The binder covers a mostly helical surface of a bacterial MatP N-terminal domain-containing protein, where exposed hydrophobic side chains lie among charged and polar ones. It is a 94-residue minibinder that faces this surface with its first and third helices. All structures and outcomes here are computed predictions, and none has been measured in an assay.

Target sequence: MTCNGKGVFLKVSNEDAQATAIYLLRAASRPAFWRDVPFDKKLEAVDSLNSMGRSPSELTEWINKYLTAEQINKLGTSIRQRRRRGYGVGKSITISDKAHRILKRLAEVDGCNLSEVIEKRLARAYKNTWDHK

Starting binder sequence: DEEEEEEELELRKWIIAFLWEQLMELVNEFFAAEEASGADDEDDDELRDEIREAIKLFKRLMRANNEERARKYYKKLIRLMRKIHKKLEKRKKN

Predicted complex (target, then binder):
């Protein structure tokens, strides 16, 4: 979007949409976030944020309309850091080459990523550890 | 996820606190402008009545137990606050 005049643009992916929405709501709740924002623009932005759906396109539009370049960069850094720390699903484990090949093959068959293979195919076994007897 | 739904609900509740904060800023600006002018004229009376109405709308928003009613009051409140702000900005130029 060449019209925003900032030289910085952020496009929200489907993968990041929920984390981005939560980040924005949390950031917007802090008075310092709105420092130097004119009263009318501040109210317009909050009304829009509270009223929009959480689709990637709506989030992208809001971000590039209301955030400064500094805020956009900070948001991007925060999302990358959150992705690395994991939403509880991004933990790193060390597995054998054979285990990795098995998971990769199952992922190809299932049409999903490795984490989803583990979550789906081991779900019953996992549940049984809690529901046993 | 239920935890994410509860967090989103709590974050939406901050909207009410945000609106109150902004409304109080408008009230403070009104009293500052009224003190500077020293006059209790018809424009001051109208603006005072609008502020009183905004406070009533805020109270109705706080007590709304229906999302449709809450959204109605929320929209009316925002519209009125912008009107009050515009009038206060106009008076600063005089």
């Amino acid at each position: 979007m060449t019209c925003n005049g900032k030289g910085v643009f952020l496009k929200v992916s489907n993968e990041d949409a929920q984390a981005t929405a939560i980040y924005l709501l949390r950031a917007a709740s802090r008075p310092a976030f709105w420092r130097d924002v004119p009263f009318d623009k501040k109210l317009e932005a909050v009304d829009s944020l509270n009223s929009m759906g959480r689709s990637p396109s709506e989030l992208t539009e809001w971000i590039n309309k209301y955030l400064t370049a500094e805020q956009i960069n900070k948001l991007g850094t925060s999302i990358r850091q959150r992705r690395r720390r994991g939403y509880g699903v991004g933990k790193s484990i060390t597995i054998s080459d054979k285990a990795h090949r098995i998971l990769k093959r199952l992922a190809e068959v299932d049409g999903c990523n490795l984490s989803e293979v583990i979550e789906k195919r081991l779900a019953r076994a996992y549940k049984n550890t809690w529901d046993h007897k | 996820d239920e935890e994410e739904e509860e967090e989103e609900l709590e974050l939406r509740k901050w909207i009410i606190a945000f609106l109150w904060e902004q409304l109080m800023e408008l009230v403070n600006e009104f009293f500052a402008a009224e003190e500077a002018s020293g006059a209790d004229d018809e424009d001051d009376d109208e603006l005072r009545d609008e502020i009183r109405e905004a406070i009533k709308l805020f109270k109705r928003l706080m007590r709304a137990n229906n999302e449709e009613r809450a959204r109605k009051y929320y929209k009316k409140l925002i519209r009125l606050m912008r009107k009050i702000h515009k009038k206060l900005e106009k008076r600063k130029k005089n």

In the starting model, binder helix 1 runs from the target's Gln18 past Leu25 and Val46 to Phe39, while helix 3 lies beside the target's Asp47, Asp40 and Phe39. Each variant makes one replacement in the binder and is compared with the parent sequence, meaning the best design up to that point.

Changing lysine 75 to arginine, in helix 3, leaves the modelled interaction about the same. The lysine forms a salt bridge with the target's Asp47, whereas the arginine hydrogen-bonds to the target's Ser51. One polar contact seems to substitute for the other, and the parent sequence keeps Lys75.

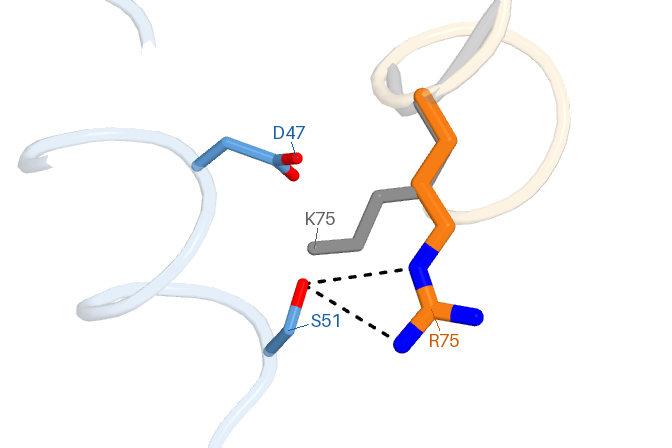
Lysine 75 to arginine beside the target's Asp47 and Ser51, with the old binder laid onto the new pose, the old side chain gray, the new one orange and target residues blue. Dashes in these pictures mark polar contacts in a single prediction; the discussion ignores those that don't recur across predictions.

With phenylalanine 18 to tyrosine, in helix 1, the modelled interaction gets weaker. The phenylalanine rests against the target's Leu43 and Val46, but the variant cannot be placed on the target with confidence. The added hydroxyl may be hard to accommodate in these nonpolar surroundings. Phe18 stays.

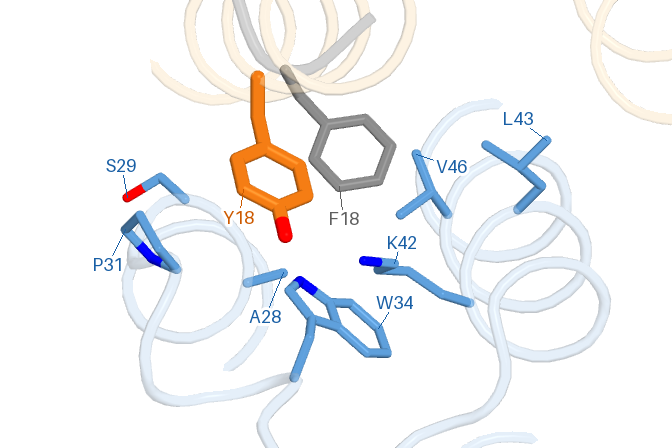
Phenylalanine 18 to tyrosine, with target residues including Trp34, Lys42, Leu43 and Val46.

Replacing histidine 85 with asparagine, in helix 3, makes little difference to the modelled interaction. Both side chains lie against the target's Phe39, and the variant adds a hydrogen bond from binder Arg12 to the target's Asn50. A compact, neutral amide apparently serves about as well as the ring, and the parent sequence is unchanged.

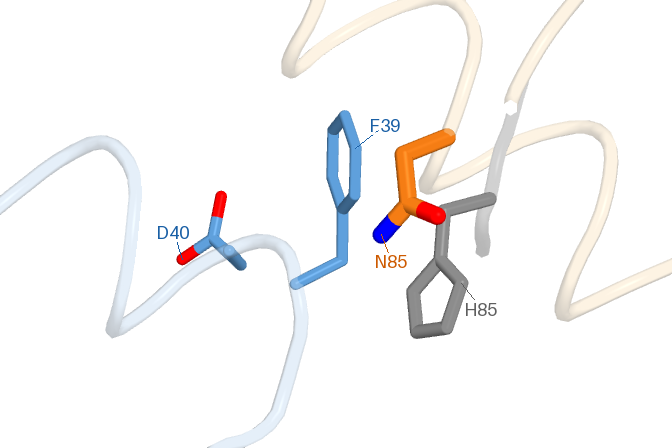
Histidine 85 to asparagine near the target's Phe39 and Asp40.

The modelled interaction holds steady with glutamate 7 to aspartate, early in helix 1. The glutamate only grazes the target's Ile22, while the shorter aspartate forms a salt bridge with the target's Arg26, and binder Ile78 gains contact with the target's Leu43. An exposed charge pair may earn little because water competes for both partners. Glu7 is retained.

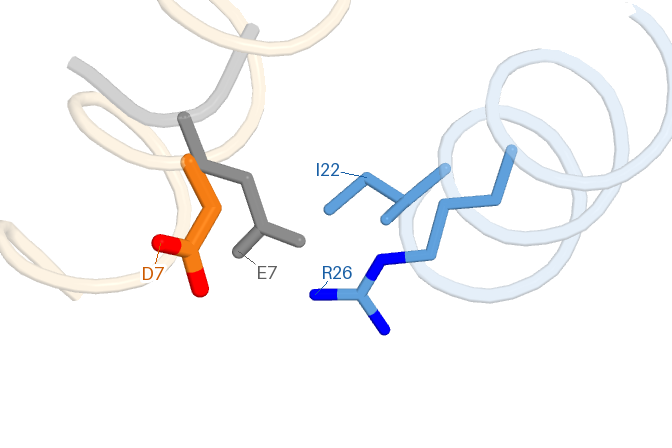
Glutamate 7 to aspartate near the target's Ile22 and Arg26.

Arginine 71 to isoleucine, in helix 3, also leaves the modelled interaction much as it was. The arginine just brushes the target's Ser51, and the isoleucine has no lasting contact with the target. There seems to be little to lose here, and the replacement is not adopted.

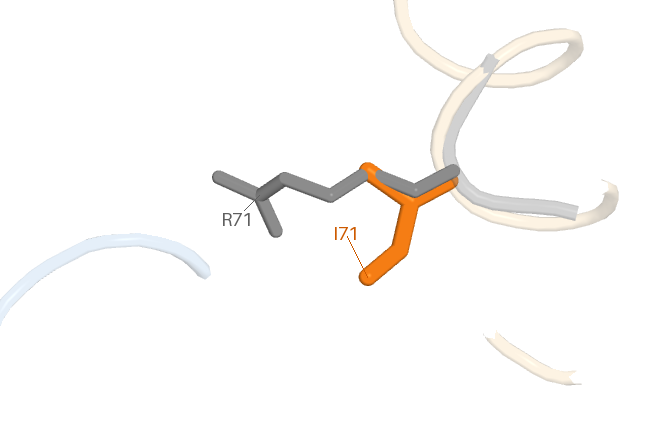
Arginine 71 to isoleucine, with the old binder laid onto the new pose and no target residue near enough to draw.

Shortening glutamate 8 to aspartate, in helix 1, has no clear effect on the modelled interaction. The salt bridge to Arg54, in a target loop, disappears, while binder Ile78 gains contact with the target's Leu43. Either the bridge is worth little or the new packing offsets its loss. Glu8 remains.

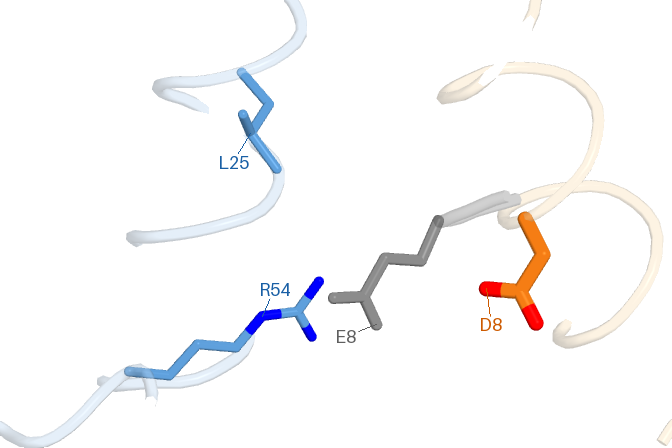
Glutamate 8 to aspartate near the target's Leu25 and Arg54.

For isoleucine 15 to leucine, in helix 1, the modelled interaction is essentially unchanged. Each side chain sits against the target's Asn50. They share their size and hydrophobic character, so the position appears to tolerate a shift in branching. The parent sequence keeps Ile15.

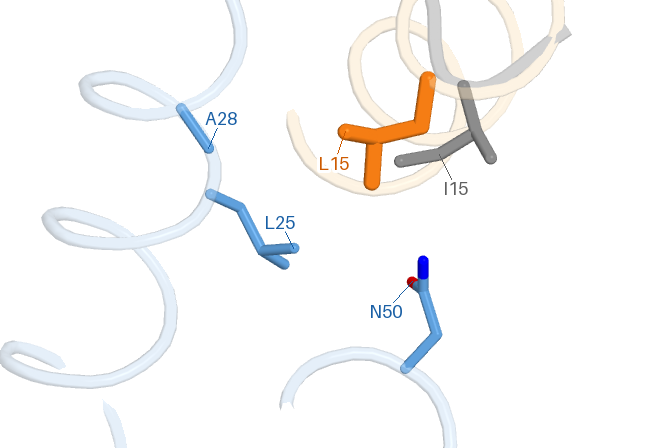
Isoleucine 15 to leucine beside the target's Leu25, Ala28 and Asn50, with the old binder laid onto the new pose.

Changing methionine 81 to lysine, in helix 3, makes the modelled interaction much weaker. The methionine lightly touches the target's Phe39 and Leu43, and with lysine no reliable binding arrangement emerges. A charge next to these hydrophobic residues is probably costly, and it could also disturb the binder's own packing. Met81 stays.

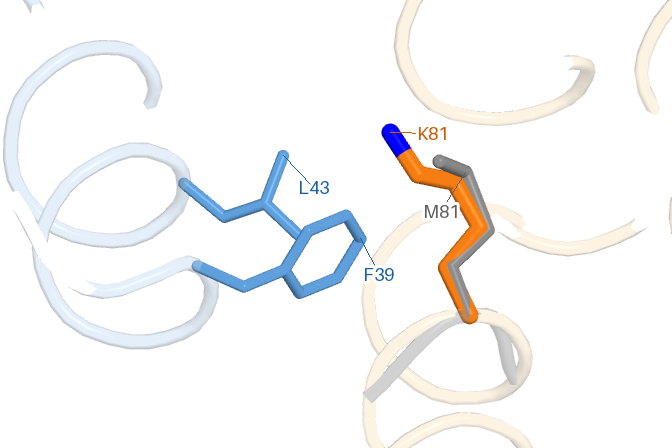
Methionine 81 to lysine near the target's Phe39 and Leu43, with the variant laid onto the earlier design's pose.

With arginine 71 to histidine, the modelled interaction gets stronger. The histidine gives up the arginine's faint contact with the target's Ser51 and makes no consistent contact of its own, so the contacts do not explain the gain. Losing the positive charge is unlikely to be the whole reason, since isoleucine does that too without benefit. This variant becomes the parent sequence.

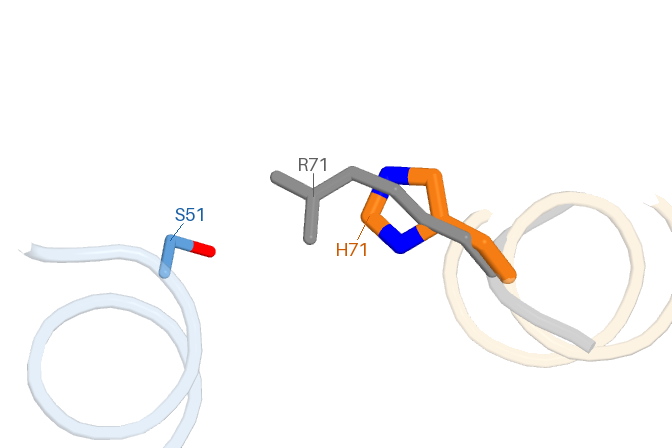
Arginine 71 to histidine near the target's Ser51.

Histidine 85 to lysine weakens the modelled interaction. The lysine still lies against the target's Phe39, as histidine and asparagine do. The contact alone therefore does not account for the result, though a long, charged side chain may suit this spot less well than a compact, largely neutral one. His85 is kept.

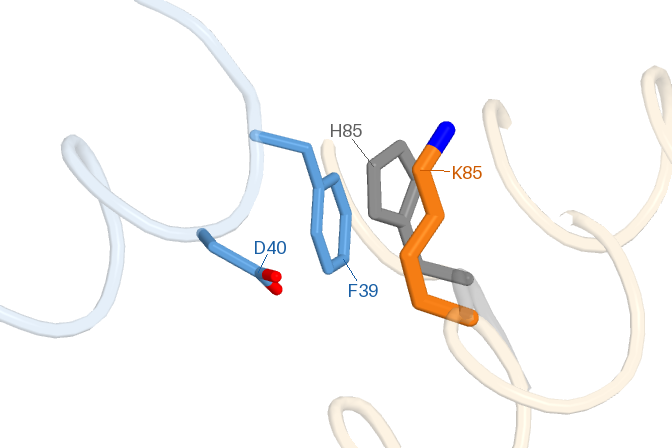
Histidine 85 to lysine near the target's Phe39 and Asp40.

When leucine 11 is changed to methionine, in helix 1, the modelled interaction gets much stronger. Leucine contacts the target's Leu25, while methionine reaches Ile22 and Arg54 as well. Binder Trp14 moves from the target's Ala28, Ser29 and Val46 onto Ile22 and Leu25, and binder Glu8 regains its salt bridge with Arg54. The longer, more flexible side chain plausibly lets this end of the helix settle over the hydrophobic patch. Met11 joins His71 in the parent sequence.

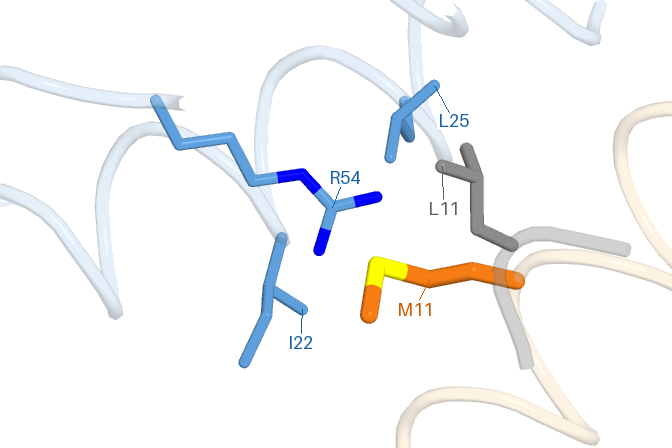
Leucine 11 to methionine beside the target's Ile22, Leu25 and Arg54, with the old binder laid onto the new pose.

Phenylalanine 18 to methionine leaves the modelled interaction far weaker. In the current parent sequence the ring meets the target's Ser29 and Val46, and methionine adds Leu25 and Ala28. Binder Glu25 and His85 gain contacts with the target's Phe39 and Asp40, respectively, but the Glu8 salt bridge is lost and binder Ile15 leaves the target's Leu25. Together with the tyrosine result, this suggests a need for a rigid, wholly nonpolar ring, which extra contacts do not make up for. Phe18 stays.

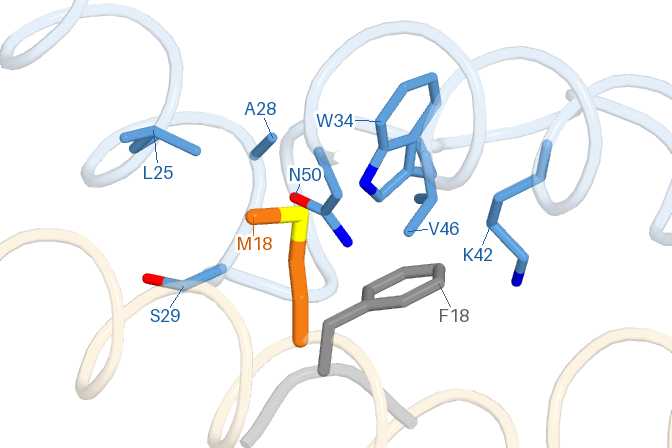
Phenylalanine 18 to methionine, with target residues including Leu25, Ala28, Ser29 and Val46.

The modelled interaction gets much weaker with leucine 19 to phenylalanine, in helix 1. Leucine is only just in contact with the target's Leu43, whereas the ring presses against both Leu43 and Val46. Meanwhile binder Met11 loses the target's Ile22 and Arg54, and binder Trp14 also loses Ile22. The extra bulk may lever the helix away from its earlier fit, and Leu19 is retained.

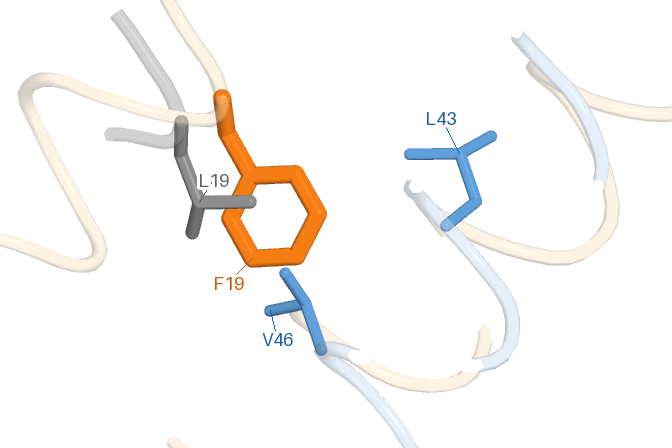
Leucine 19 to phenylalanine near the target's Leu43 and Val46.

Replacing arginine 82 with methionine, in helix 3, sharply weakens the modelled interaction. The arginine lies against the target's Leu43, and methionine touches both Leu43 and Glu44. Binder Met11 again loses the target's Ile22 and Arg54, while binder Trp14 slips from Ile22 back to Ala28, Ser29 and Val46. A positive charge near the target's acidic Asp40 and Glu44 may help orient the binder even without a steady salt bridge. Arg82 remains.

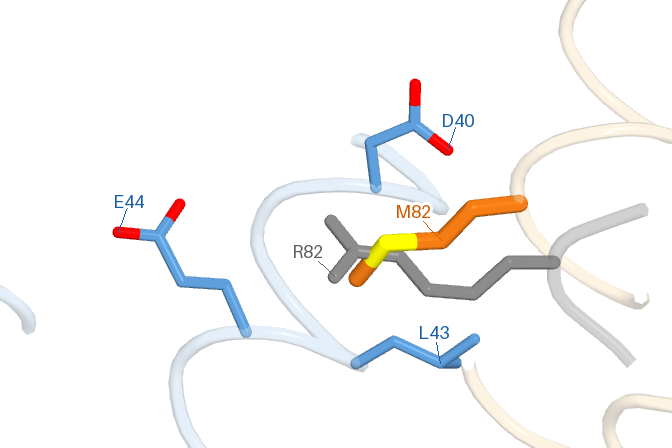
Arginine 82 to methionine near the target's Asp40, Leu43 and Glu44.

Glutamate 2 to valine, at the start of helix 1, leaves the modelled interaction about level. Neither side chain holds a contact with the target, which probably explains the indifference. The replacement is not carried forward.

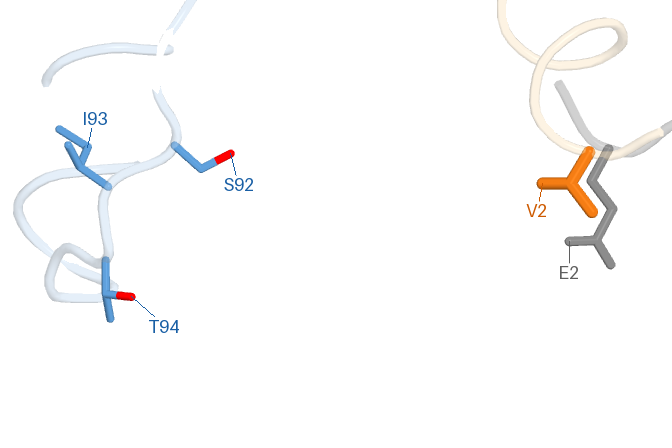
Glutamate 2 to valine, with the target's Ser92, Ile93 and Thr94.

Trimming glutamate 25 to alanine, in helix 1, makes the modelled interaction far weaker. The glutamate forms a salt bridge with the target's Lys42, and alanine has no persistent contact. A salt bridge appears between binder Arg82 and the target's Asp40 but does not compensate. The pairing with Lys42 may matter because it borders the hydrophobic center of the site. Glu25 is kept.

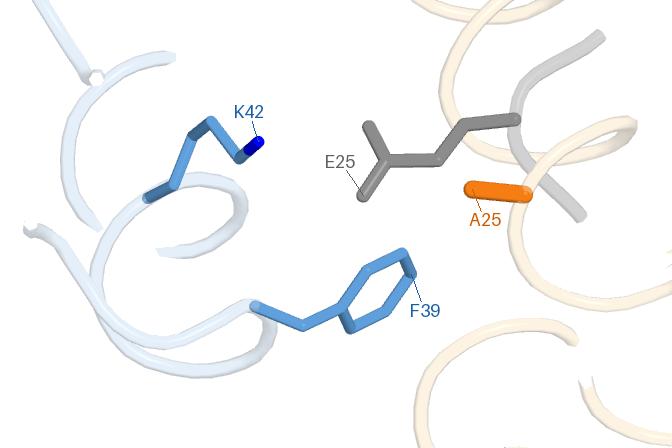
Glutamate 25 to alanine near the target's Phe39 and Lys42.

With tyrosine 74 to arginine, in helix 3, the modelled interaction gets weaker. Tyrosine both rests on the target's Asp47 and hydrogen-bonds to it, while arginine makes these contacts with Asn50 instead. The binder shifts: its Met11 trades the target's Ile22 and Arg54 for Leu49 and Asn50, and its Trp14 trades Ile22 for Ala28. The tyrosine seems to help hold the binder in register, and it stays.

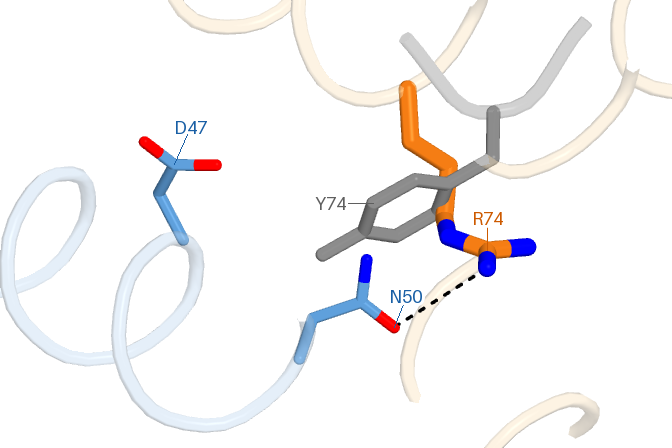
Tyrosine 74 to arginine near the target's Asp47 and Asn50.

Changing glutamate 29 to leucine, in helix 1, strengthens the modelled interaction. Neither residue makes a stable target contact, so the effect is presumably indirect. Binder Glu7 gains the target's Gln18, and binder Phe18 gains Trp34 and Lys42. Contacts fade between binder Met11, Trp14 and Gln22 and the target's Arg54, Ile22 and Lys42, respectively. Leucine may steady the helix, though the contacts do not establish this. Leu29 enters the parent sequence.

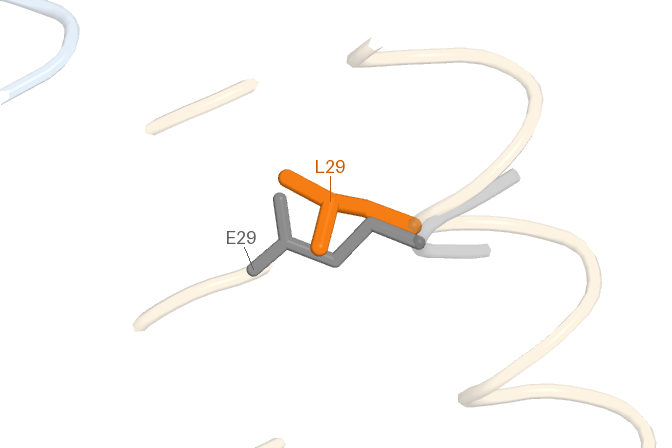
Glutamate 29 to leucine, with no target residue near enough to draw.

Isoleucine 15 to glutamine makes the modelled interaction much weaker. Isoleucine now sits against the target's Leu25 and Asn50, while glutamine only skims these and Ser29. Binder Tyr74 switches its hydrogen bond from the target's Asp47 to Asn50, and binder Glu7 and Phe18 lose the target's Gln18 and Lys42, respectively. New contacts from binder Gln22 and Lys75 do not offset this. Since leucine is tolerated in the starting design, the position probably needs a hydrophobic side chain. Ile15 is retained.

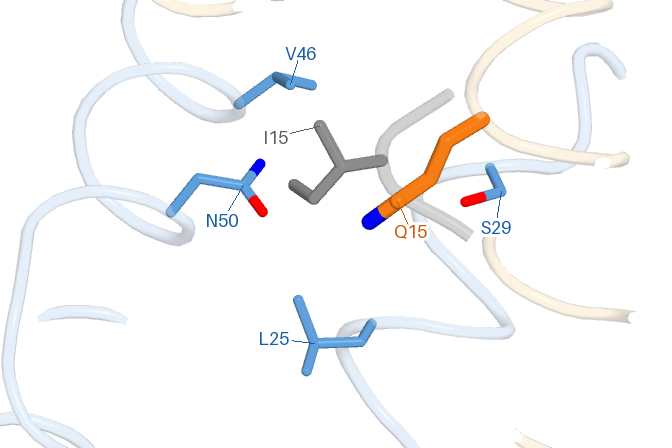
Isoleucine 15 to glutamine near the target's Leu25, Ser29, Val46 and Asn50.

The best design overall carries arginine 71 to histidine, leucine 11 to methionine and glutamate 29 to leucine. Its modelled interaction is much stronger than that of the starting binder, and its interface is predicted with confidence.

Final binder sequence: DEEEEEEELEMRKWIIAFLWEQLMELVNLFFAAEEASGADDEDDDELRDEIREAIKLFKRLMRANNEERAHKYYKKLIRLMRKIHKKLEKRKKN

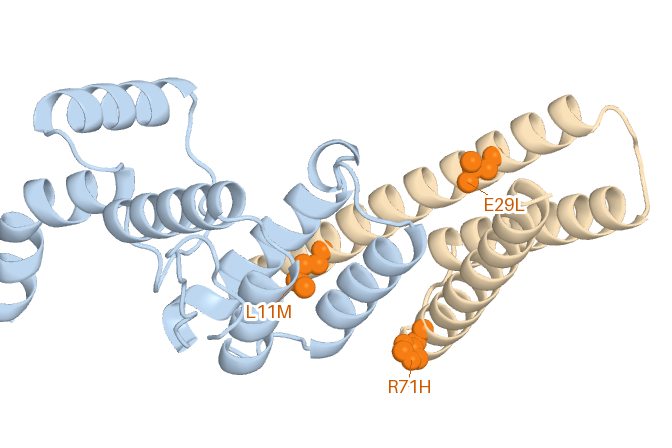
The whole final complex, with the target pale blue, the binder pale orange and side chains that differ from the start as orange spheres.

Against this target, the predictions favor a hydrophobic stripe along binder helix 1. Met11 covers the target's Ile22 and Leu25, with Trp14 and an aliphatic residue at position 15 also meeting Leu25. Phe18 sits among the target's Trp34, Lys42, Leu43 and Val46. Binder Gln22, Leu26 and a compact residue at position 85 surround the target's Phe39, and binder Met81 meets Leu43. Around this core, the models prefer binder Glu25 paired with the target's Lys42, Tyr74 against the target's Asp47, and arginine at position 82. Binder His71 and Leu29 are favored without steady target contacts, while positions 2, 7, 8 and 75 tolerate the replacements tried.

The predictions argue against tyrosine or methionine at binder position 18, a polar side chain at 15, extra bulk at 19, and lysine at 81 or 85. They also disfavor giving up the charges at 25 and 82 or the tyrosine at 74. Above all, they disfavor replacements that gain a local contact while pulling Met11 and Trp14 off the target's Ile22.